Designing a nanobody against PurS

This site on PurS, a subunit of phosphoribosylformylglycinamidine synthase, poses a mixed chemical problem. A strand edge lies beside a helix, with hydrophobic side chains between them and charged ones around the rim. A binder has to cover the oily surface while satisfying the polar groups it takes out of water.

Target sequence: MARVVVDVMLKPEILDPQGQAVQRALPRLGFEGISDVRQGKRFELEVEGPVDAAALARIHELAETFLANTVIEDFTVRVQDADGSERPAGDGSPHGGNTGNATSEGAVA

Starting nanobody: EVQLVESGGGLVQPGRSLTLSCAASGFIDDRYLMGWYRQAPGKQRELVAAIFYNIKIYADSVKGRFTISRDNAKNSIYLQMNSLRPEDTALYYCARVEPNRGSYNPDYWGQGTQVTVSS

In silico complex, binder last:
């Protein structure tokens, strides 16, 4: 059974108040030299059947429509193999991001 | 407006099974992310499971024990709960996530069905 991972992060230009609050607390806890902290969401998806092109299209729709707010967030899709290793399977920012994808780059939005 | 009605809760012994049902009065076909959430006394509401087409999401605490399913002909979703534990005791809610909200936040909730797991 293959699993797919969707990570959702605020775009770099968007302020992350939760990350900033963590960053400001770190020196009191003895951690120095950390210049930025950003938090995100990780979704582990169980897909019935093979993770083929149709499954990945549905996963992209799920991420784009329900998991991320694409005005302020980016998402990435990775396929998790049986040993827990993860391979890239696309992202949600074809226009605004680098599209140096070496695999099946999705249709331009 | 969508109305969601949960059923199937009850009092059961640890290790037993229950099936929760959620009937909807509006559209809950494959295009909607539907889910089960639960709230234990004194705790915040948490995701248990969600379904979108054939894609499922489970909380770590229920993986391998619970199964979410959808029956579009009956406009319903189900939660099969196996190997129940006392920590599964909670009020269980059916929910629908509205598209384009940008976060995994349901916009329609049922009234909930109580599941109590104790000897």
């Amino acid at each position: 059974m293959a699993r797919v991972v969707v990570d959702v992060m605020l775009k770099p230009e968007i302020l992350d108040p939760q990350g900033q609050a963590v960053q400001r607390a770190l020196p009191r806890l003895g951690f120095e030299g950390i210049s930025d902290v950003r938090q995100g969401k990780r979704f582990e998806l169980e897909v019935e059947g093979p993770v083929d092109a149709a499954a990945l299209a549905r996963i992209h729709e799920l991420a784009e429509t329900f998991l991320a707010n694409t005005v302020i967030e980016d998402f990435t899709v990775r396929v998790q193999d049986a040993d827990g290793s993860e391979r890239p399977a696309g992202d949600g920012s074809p226009h605004g991001g680098n599209t140096g994808n070496a695999t099946s780059e999705g249709a331009v939005a | 407006e969508v109305q969601l009605v949960e059923s199937g809760g009850g009092l059961v012994q640890p290790g037993r099974s229950l099936t929760l049902s959620c009937a909807a009065s509006g559209f809950i076909d494959d295009r909607y992310l539907m889910g089960w959430y639960r709230q234990a006394p004194g705790k915040q509401r948490e995701l248990v499971a969600a379904i979108f087409y054939n894609i499922k999401i489970y909380a770590d605490s229920v993986k391998g024990r619970f199964t979410i399913s959808r029956d579009n002909a009956k406009n319903s979703i189900y939660l099969q709960m196996n190997s129940l534990r006392p920590e599964d005791t909670a009020l269980y809610y059916c929910a629908r996530v509205e598209p384009n909200r940008g976060s995994y936040n349901p916009d329609y909730w049922g009234q909930g069905t109580q599941v109590t797991v104790s000897s």

All structures and binding effects here are computed predictions, not measurements. Numbering runs sequentially along each chain, with no antibody scheme.

The nanobody's CDR2 loop pairs with the target strand at Glu46 and Glu48, while CDR3 lies over the end of the target helix around Phe66. Each trial modifies the current lead, initially this design, and its changes carry forward only if it takes the lead.

Problem: Binder Phe52 in CDR2 rests on target Glu61, Leu62 and Phe66, and binder Gly102 in CDR3 makes a backbone hydrogen bond with target Asn69. How is predicted binding affected by F52M/G102S?

Solution: Very negatively. No reliable complex emerges. Methionine may cover the helix less well than a flat ring, or serine may crowd the loop.

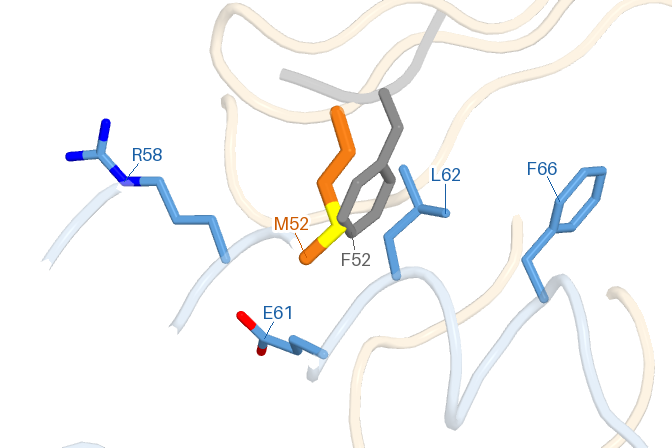
F52M, with the old side chain gray, the new one orange, and target Glu61, Leu62 and Phe66 blue. Throughout, dashed lines are the polar contacts of just the one model drawn; a bond that most other predictions lack is treated as absent in the text.

Problem: Binder Tyr32 grazes target Phe66, binder Pro99 rests on that same ring, and binder Tyr53 hydrogen-bonds to target Arg58. The claim is that Y32I/Y53L/P99G is a better predicted binder than the current lead. Agree or disagree?

Solution: Disagree; it is predicted to bind far worse, with no settled placement. Leucine cannot make tyrosine's side-chain hydrogen bond, and glycine probably loosens CDR3.

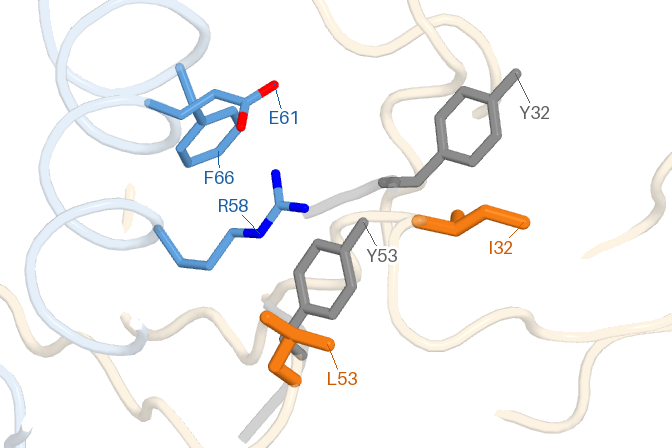
Y53L and Y32I beside target Arg58, Glu61 and Phe66.

Problem: Binder Arg31 in CDR1 hardly reaches target Phe66, while binder Asn54 in CDR2 hydrogen-bonds to the backbone of target Glu48. How would R31L/N54S alter modelled engagement?

Solution: It stays about the same, so neither change is kept. Leu31 remains peripheral and Ser54 only brushes target Glu46 and Glu48, suggesting that the asparagine's bonds are dispensable.

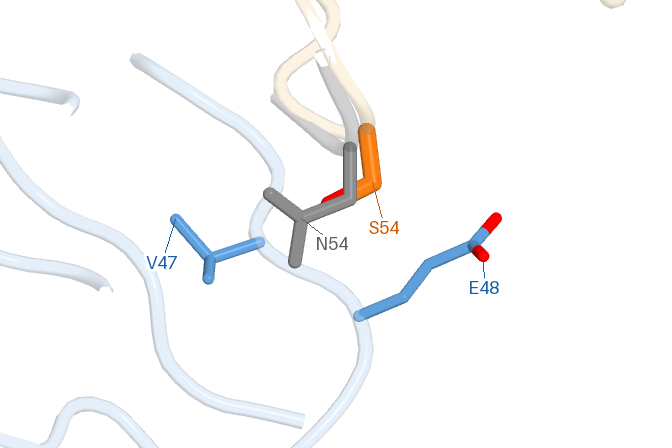
N54S beside target Val47 and Glu48.

Problem: Binder Leu33 in CDR1 contacts target Leu62 and Phe66, and binder Ile57 in CDR2 contacts target Leu45. What is the call on L33V/I57G: keep, cut or indifferent?

Solution: Cut; predicted binding worsens sharply and the docking becomes uncertain. Both side chains shrink, probably leaving hydrophobic surface uncovered.

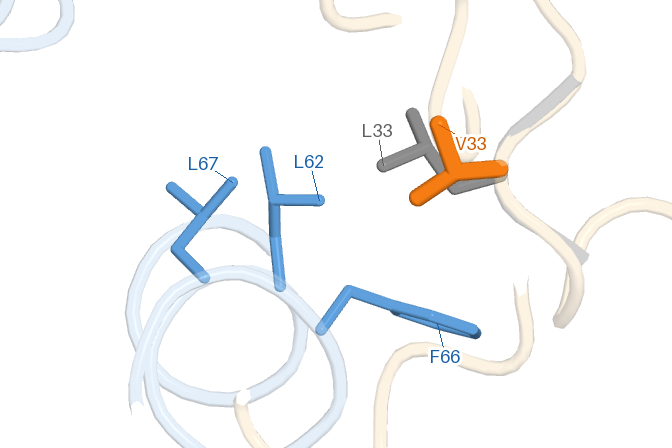
L33V laid onto the earlier pose, near target Leu62, Phe66 and Leu67.

Problem: L33I/I57P/G102A alters the same two hydrophobic contacts, plus the binder glycine bonded to target Asn69. Is predicted binding enhanced?

Solution: No, it is greatly diminished, and no convincing arrangement appears. Proline lacks a backbone NH and may distort the CDR2 strand, though the other changes could share the blame.

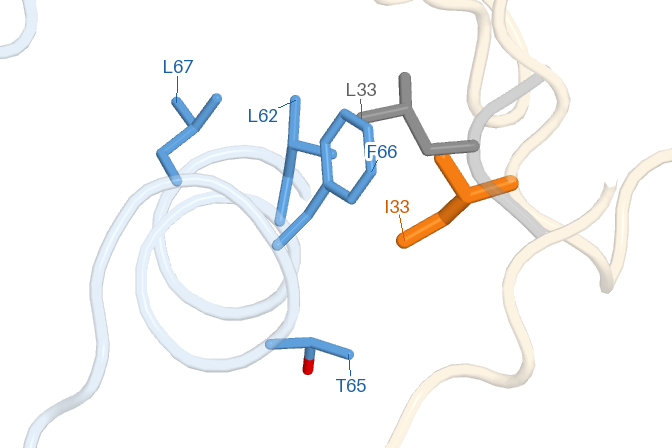
L33I near target Leu62, Thr65, Phe66 and Leu67.

Problem: Binder Ile57, Tyr58 and Gly102 meet target Leu45, Glu46 and Asn69, respectively. Is I57K/Y58R/G102E harmful or helpful to the modelled complex?

Solution: Very harmful. The nanobody finds no definite position. Positive charges might seem suited to this acidic strand, but lysine would face a leucine, and glutamate may not fit where glycine does.

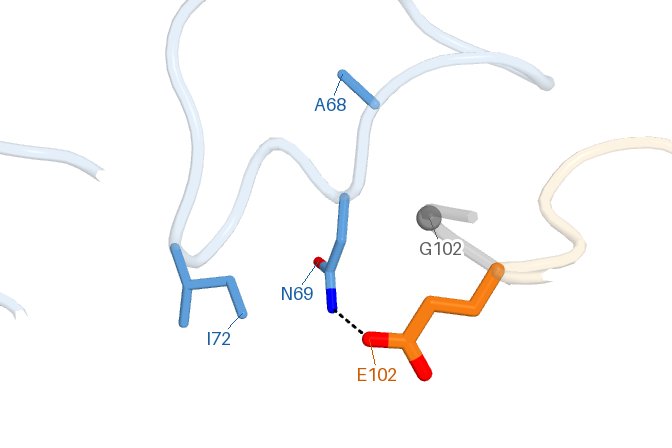
G102E near target Ala68, Asn69 and Ile72.

Problem: Binder Phe52 covers the target helix, while binder Ser103 in CDR3 skims target Phe66 and Ala68. How is predicted binding affected by F52L/S103D?

Solution: Very negatively, with no dependable contacts to read. Leucine may be a poor substitute for the ring, and aspartate would bring a charge close to nonpolar surface.

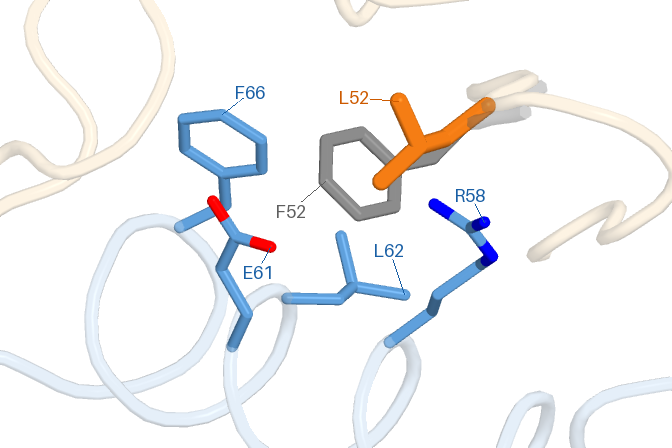
F52L against target Arg58, Glu61, Leu62 and Phe66.

Problem: Binder Tyr53 leans on target Arg58, binder Ile55 sits among target Leu45, Arg58 and Ile59, and binder Arg101 just reaches target Thr65. The claim is that Y53R/I55L/R101K improves predicted binding. Agree or disagree?

Solution: Disagree; it fares far worse, and its placement is unresolved. The new arginine may repel target Arg58, and leucine's different branching may fit poorly between strand and helix.

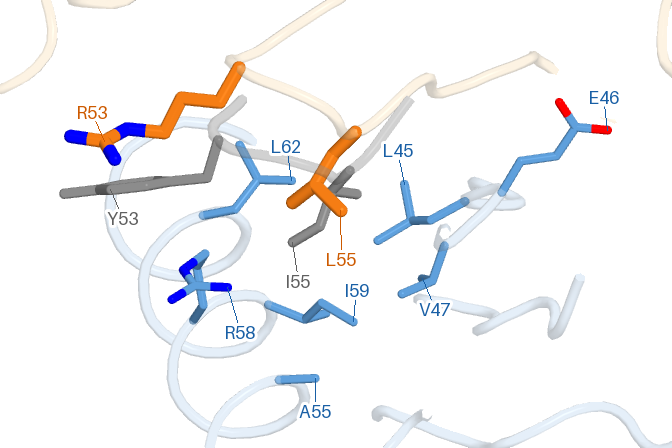
I55L and Y53R near target Leu45, Arg58, Ile59 and Leu62.

Problem: Binder Lys56 pairs its backbone with target Glu46 and forms a salt bridge with target Glu48. Binder Asn100 shares a backbone bond with target Thr65, and binder Arg31 is peripheral. How would R31W/K56S/N100T alter modelled engagement?

Solution: It weakens engagement greatly, leaving no trustworthy complex. Losing the salt bridge is a plausible cause, although this trial does not isolate it.

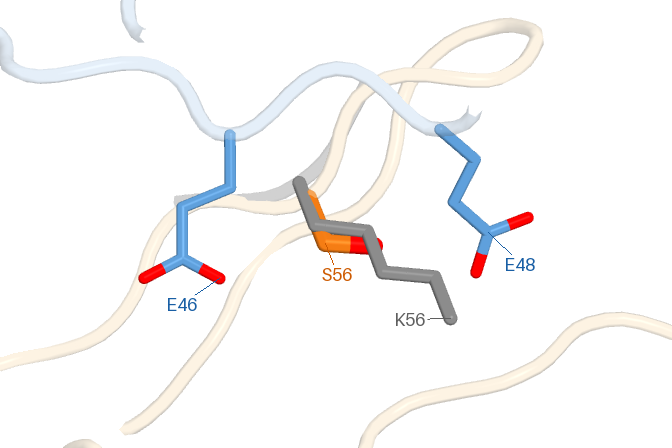
K56S laid onto the earlier pose, beside target Glu46 and Glu48.

Problem: Binder Asn54 bonds to the backbone of target Glu48, and binder Val97 in CDR3 touches target Phe66. What is the call on N54F/V97N: keep, cut or indifferent?

Solution: Keep; predicted binding improves, and this becomes the current lead. Phe54 retains the backbone pairing and lies against target Val47, Ala55 and Arg58. Asn97 still touches target Phe66, which gains a backbone bond with binder Ser103. The added packing, the new bond or both may explain the gain.

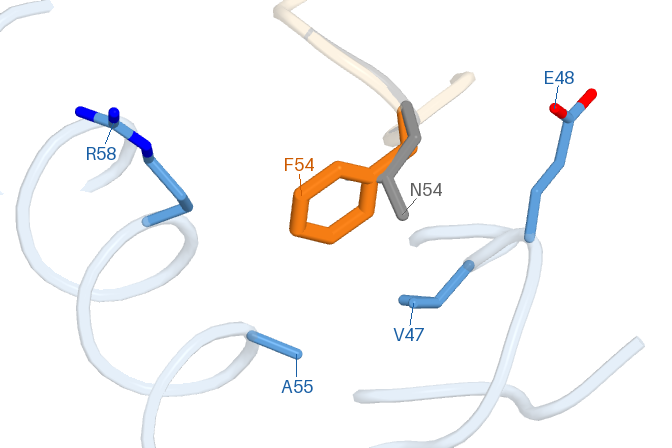
N54F among target Val47, Glu48, Ala55 and Arg58.

Problem: Binder Arg31 grazes target Phe66, binder Phe52 covers the helix, and binder Asn100 pairs with target Thr65. Is predicted binding enhanced by R31K/F52M/N100D?

Solution: No, it is greatly diminished. Met52 and Asp100 preserve the old contacts, Lys31 stays marginal, and binder Tyr53 even gains contact with target Glu61. The contacts do not explain the loss.

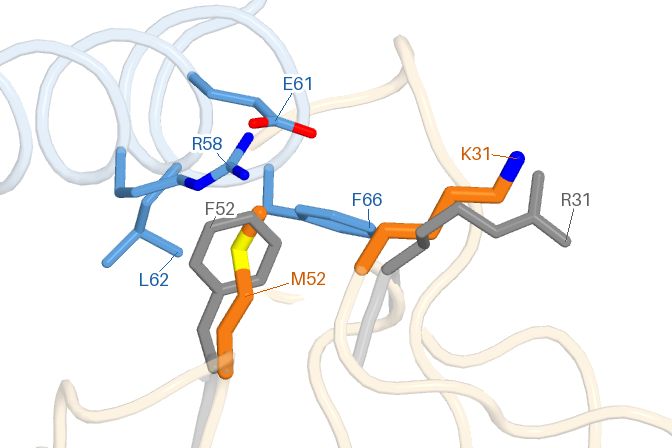
F52M and R31K near target Arg58, Glu61, Leu62 and Phe66.

Problem: Binder Phe52 and Tyr53 lie along the helix. Binder Ser103 now hydrogen-bonds to target Lys41, touches target Phe43 and pairs with the target backbone at Phe66 and Leu67. Is F52D/Y53W/S103Q harmful or helpful to the modelled complex?

Solution: Very harmful; no clear binding mode remains. Burying aspartate against target Leu62 and Phe66 is probably costly, and the two larger side chains may add crowding.

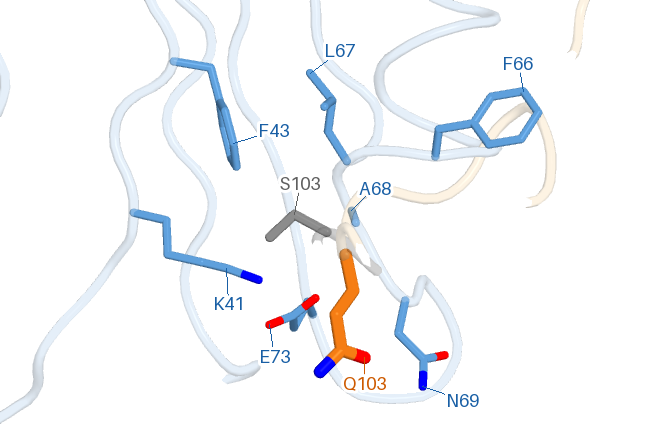
S103Q laid onto the earlier pose, near target Lys41, Phe43, Phe66 and Leu67.

Problem: Binder Leu33 and Asn97 both touch target Phe66, while binder Ile55 fills the space between strand and helix. How is predicted binding affected by L33T/I55L/N97Y?

Solution: Very negatively, and the nanobody cannot be placed with confidence. Threonine offers less hydrophobic surface, leucine again alters the branching, and tyrosine may be too bulky. Any of these could contribute.

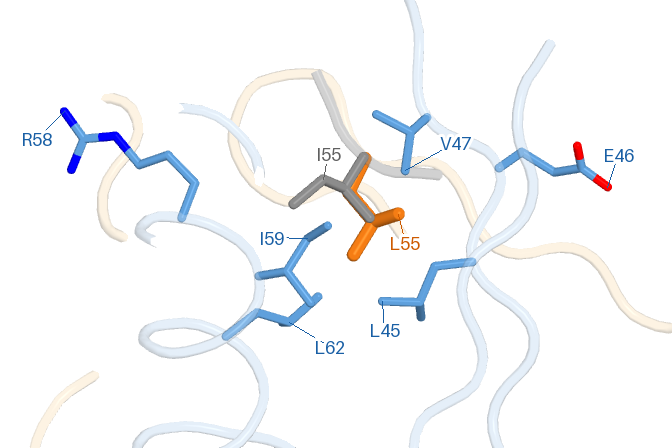
I55L laid onto the earlier pose, among target Leu45, Arg58, Ile59 and Leu62.

Problem: Binder Phe52 and Asn97 contact target Phe66, and binder Lys56 offsets the charge of target Glu48. The claim is that F52Y/K56R/N97M is a better predicted binder than the current lead. Agree or disagree?

Solution: Disagree; it is about equal and is not carried forward. Tyr52 keeps the ring's contacts and adds a hydrogen bond to target Glu61, Arg56 keeps the salt bridge, and Met97 touches target Phe66. Preserving ring and charge probably explains the tolerance.

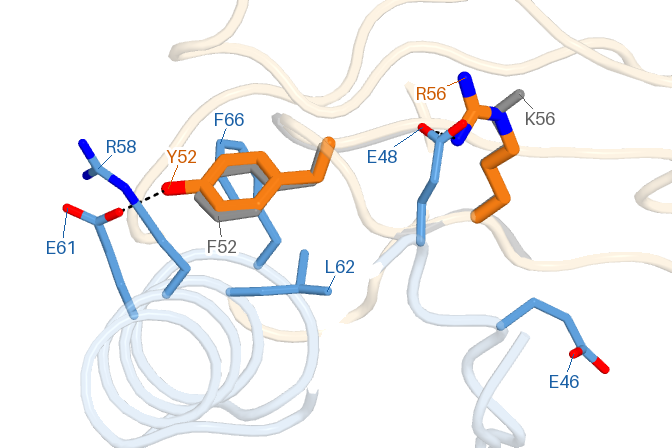
F52Y and K56R near target Glu46, Glu48, Glu61, Leu62 and Phe66.

Problem: Binder Phe52 spans target Glu61, Leu62 and Phe66, while binder Gly102 now only skims the target from Phe66 to Asn69. How would F52V/G102A alter modelled engagement?

Solution: It weakens engagement severely, giving no credible docking. Valine is probably too short to replace the ring, and alanine may restrict a turn that needs glycine.

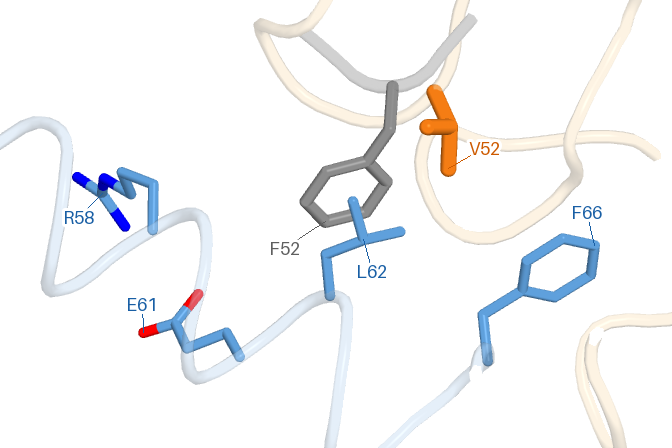
F52V against target Arg58, Glu61, Leu62 and Phe66.

Problem: Binder Phe54 rests on target Val47, Ala55 and Arg58, binder Asn100 pairs with target Thr65, and binder Ser103 meets target Lys41 and Phe43. What is the call on F54N/N100Y/S103A: keep, cut or indifferent?

Solution: Keep; predicted binding improves, making this the current lead. Tyr100 adds packing against target Thr65, and Ala103 touches target Phe43 and Leu67, both retaining their backbone bonds. Asn54 returns to its original bonds, while target Arg58 loses its hydrogen bond with binder Tyr53 and gains contact with binder Phe52. Better CDR3 packing plausibly outweighs what is given up.

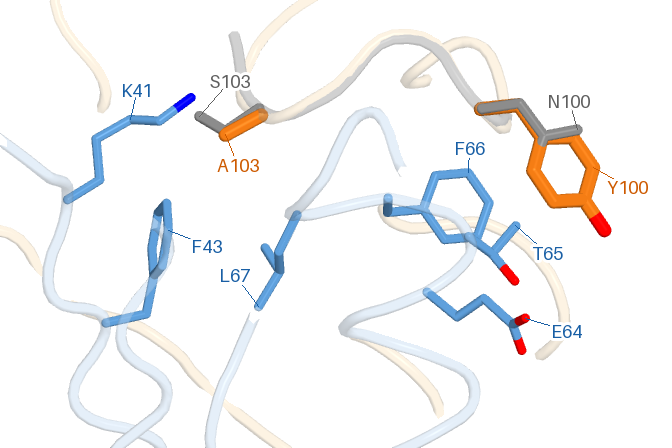
S103A and N100Y near target Lys41, Phe43, Thr65 and Leu67.

Problem: Binder Pro99 sits on target Phe66, and binder Gly102 lightly contacts the end of the helix. Is predicted binding enhanced by P99E/G102A?

Solution: No, it is greatly diminished, and the nanobody shifts. Glu99 has no stable partner and Ala102 only brushes target Thr65. Target Phe66 loses binder Phe52 and Asn97 and meets binder Leu47 and Ile57 instead. The proline, the glycine or both probably hold CDR3 in shape.

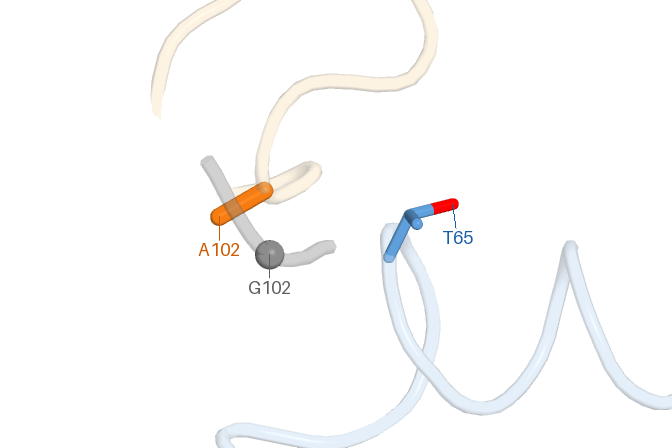
G102A near target Thr65, with the old binder laid onto the new pose.

Problem: Binder Arg31 grazes target Phe66, binder Asn97 rests against it, and binder Ala103 contacts target Phe43 and Leu67. Is R31S/N97V/A103I harmful or helpful to the modelled complex?

Solution: Helpful, and it becomes the current lead. Ile103 offers a larger hydrophobic group to target Phe43 and Leu67, though the backbone bond to Leu67 is lost. Val97 restores a nonpolar partner for target Phe66, and Ser31 stays peripheral. Binder Pro99 gains contact with target Thr65, while binder Phe52 loses target Arg58. Fuller hydrophobic burial is the likely benefit, but no change can be credited alone.

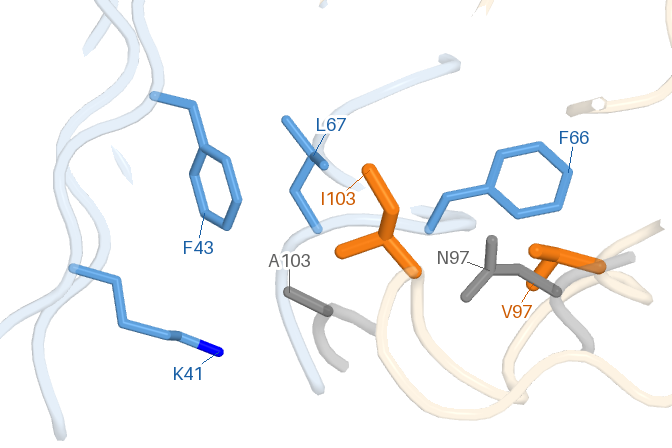
A103I and N97V near target Lys41, Phe43, Phe66 and Leu67.

This variant is the best of the series. It differs from the start by R31S/N100Y/S103I and is predicted to bind far better, with a confidently modelled interface.

Final nanobody: EVQLVESGGGLVQPGRSLTLSCAASGFIDDSYLMGWYRQAPGKQRELVAAIFYNIKIYADSVKGRFTISRDNAKNSIYLQMNSLRPEDTALYYCARVEPYRGIYNPDYWGQGTQVTVSS

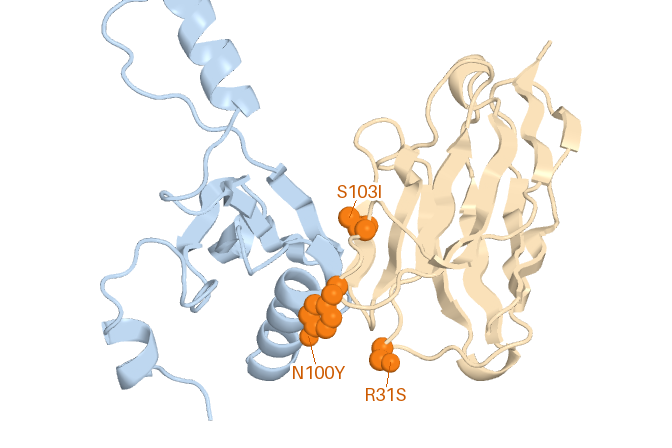
The whole final complex, with the target pale blue, the binder pale orange and the side chains that differ from the start as orange spheres.

What does this target want from a binder? The predictions favor hydrophobic cover for target Leu45, Leu62 and Phe66, supplied by binder Leu33, Ile55, Ile57 and an aromatic ring, phenylalanine or tyrosine, at 52. Along the strand, they favor backbone pairing from CDR2 and lysine or arginine at binder position 56, facing target Glu48. In CDR3, they favor Val97 and Pro99 on target Phe66, Tyr100 on target Thr65, and Ile103 against target Phe43 and Leu67. Binder positions 31, 54 and 97 accept several kinds of side chain.

The predictions argue against removing the binder's ring at 52 or its charge at 56, shrinking or reshaping its residues 33, 55 and 57, and replacing its Tyr53, Pro99 or Gly102. Because every trial combines changes, these cautions rest on patterns across variants and are firmest where a position is varied repeatedly, as at 52.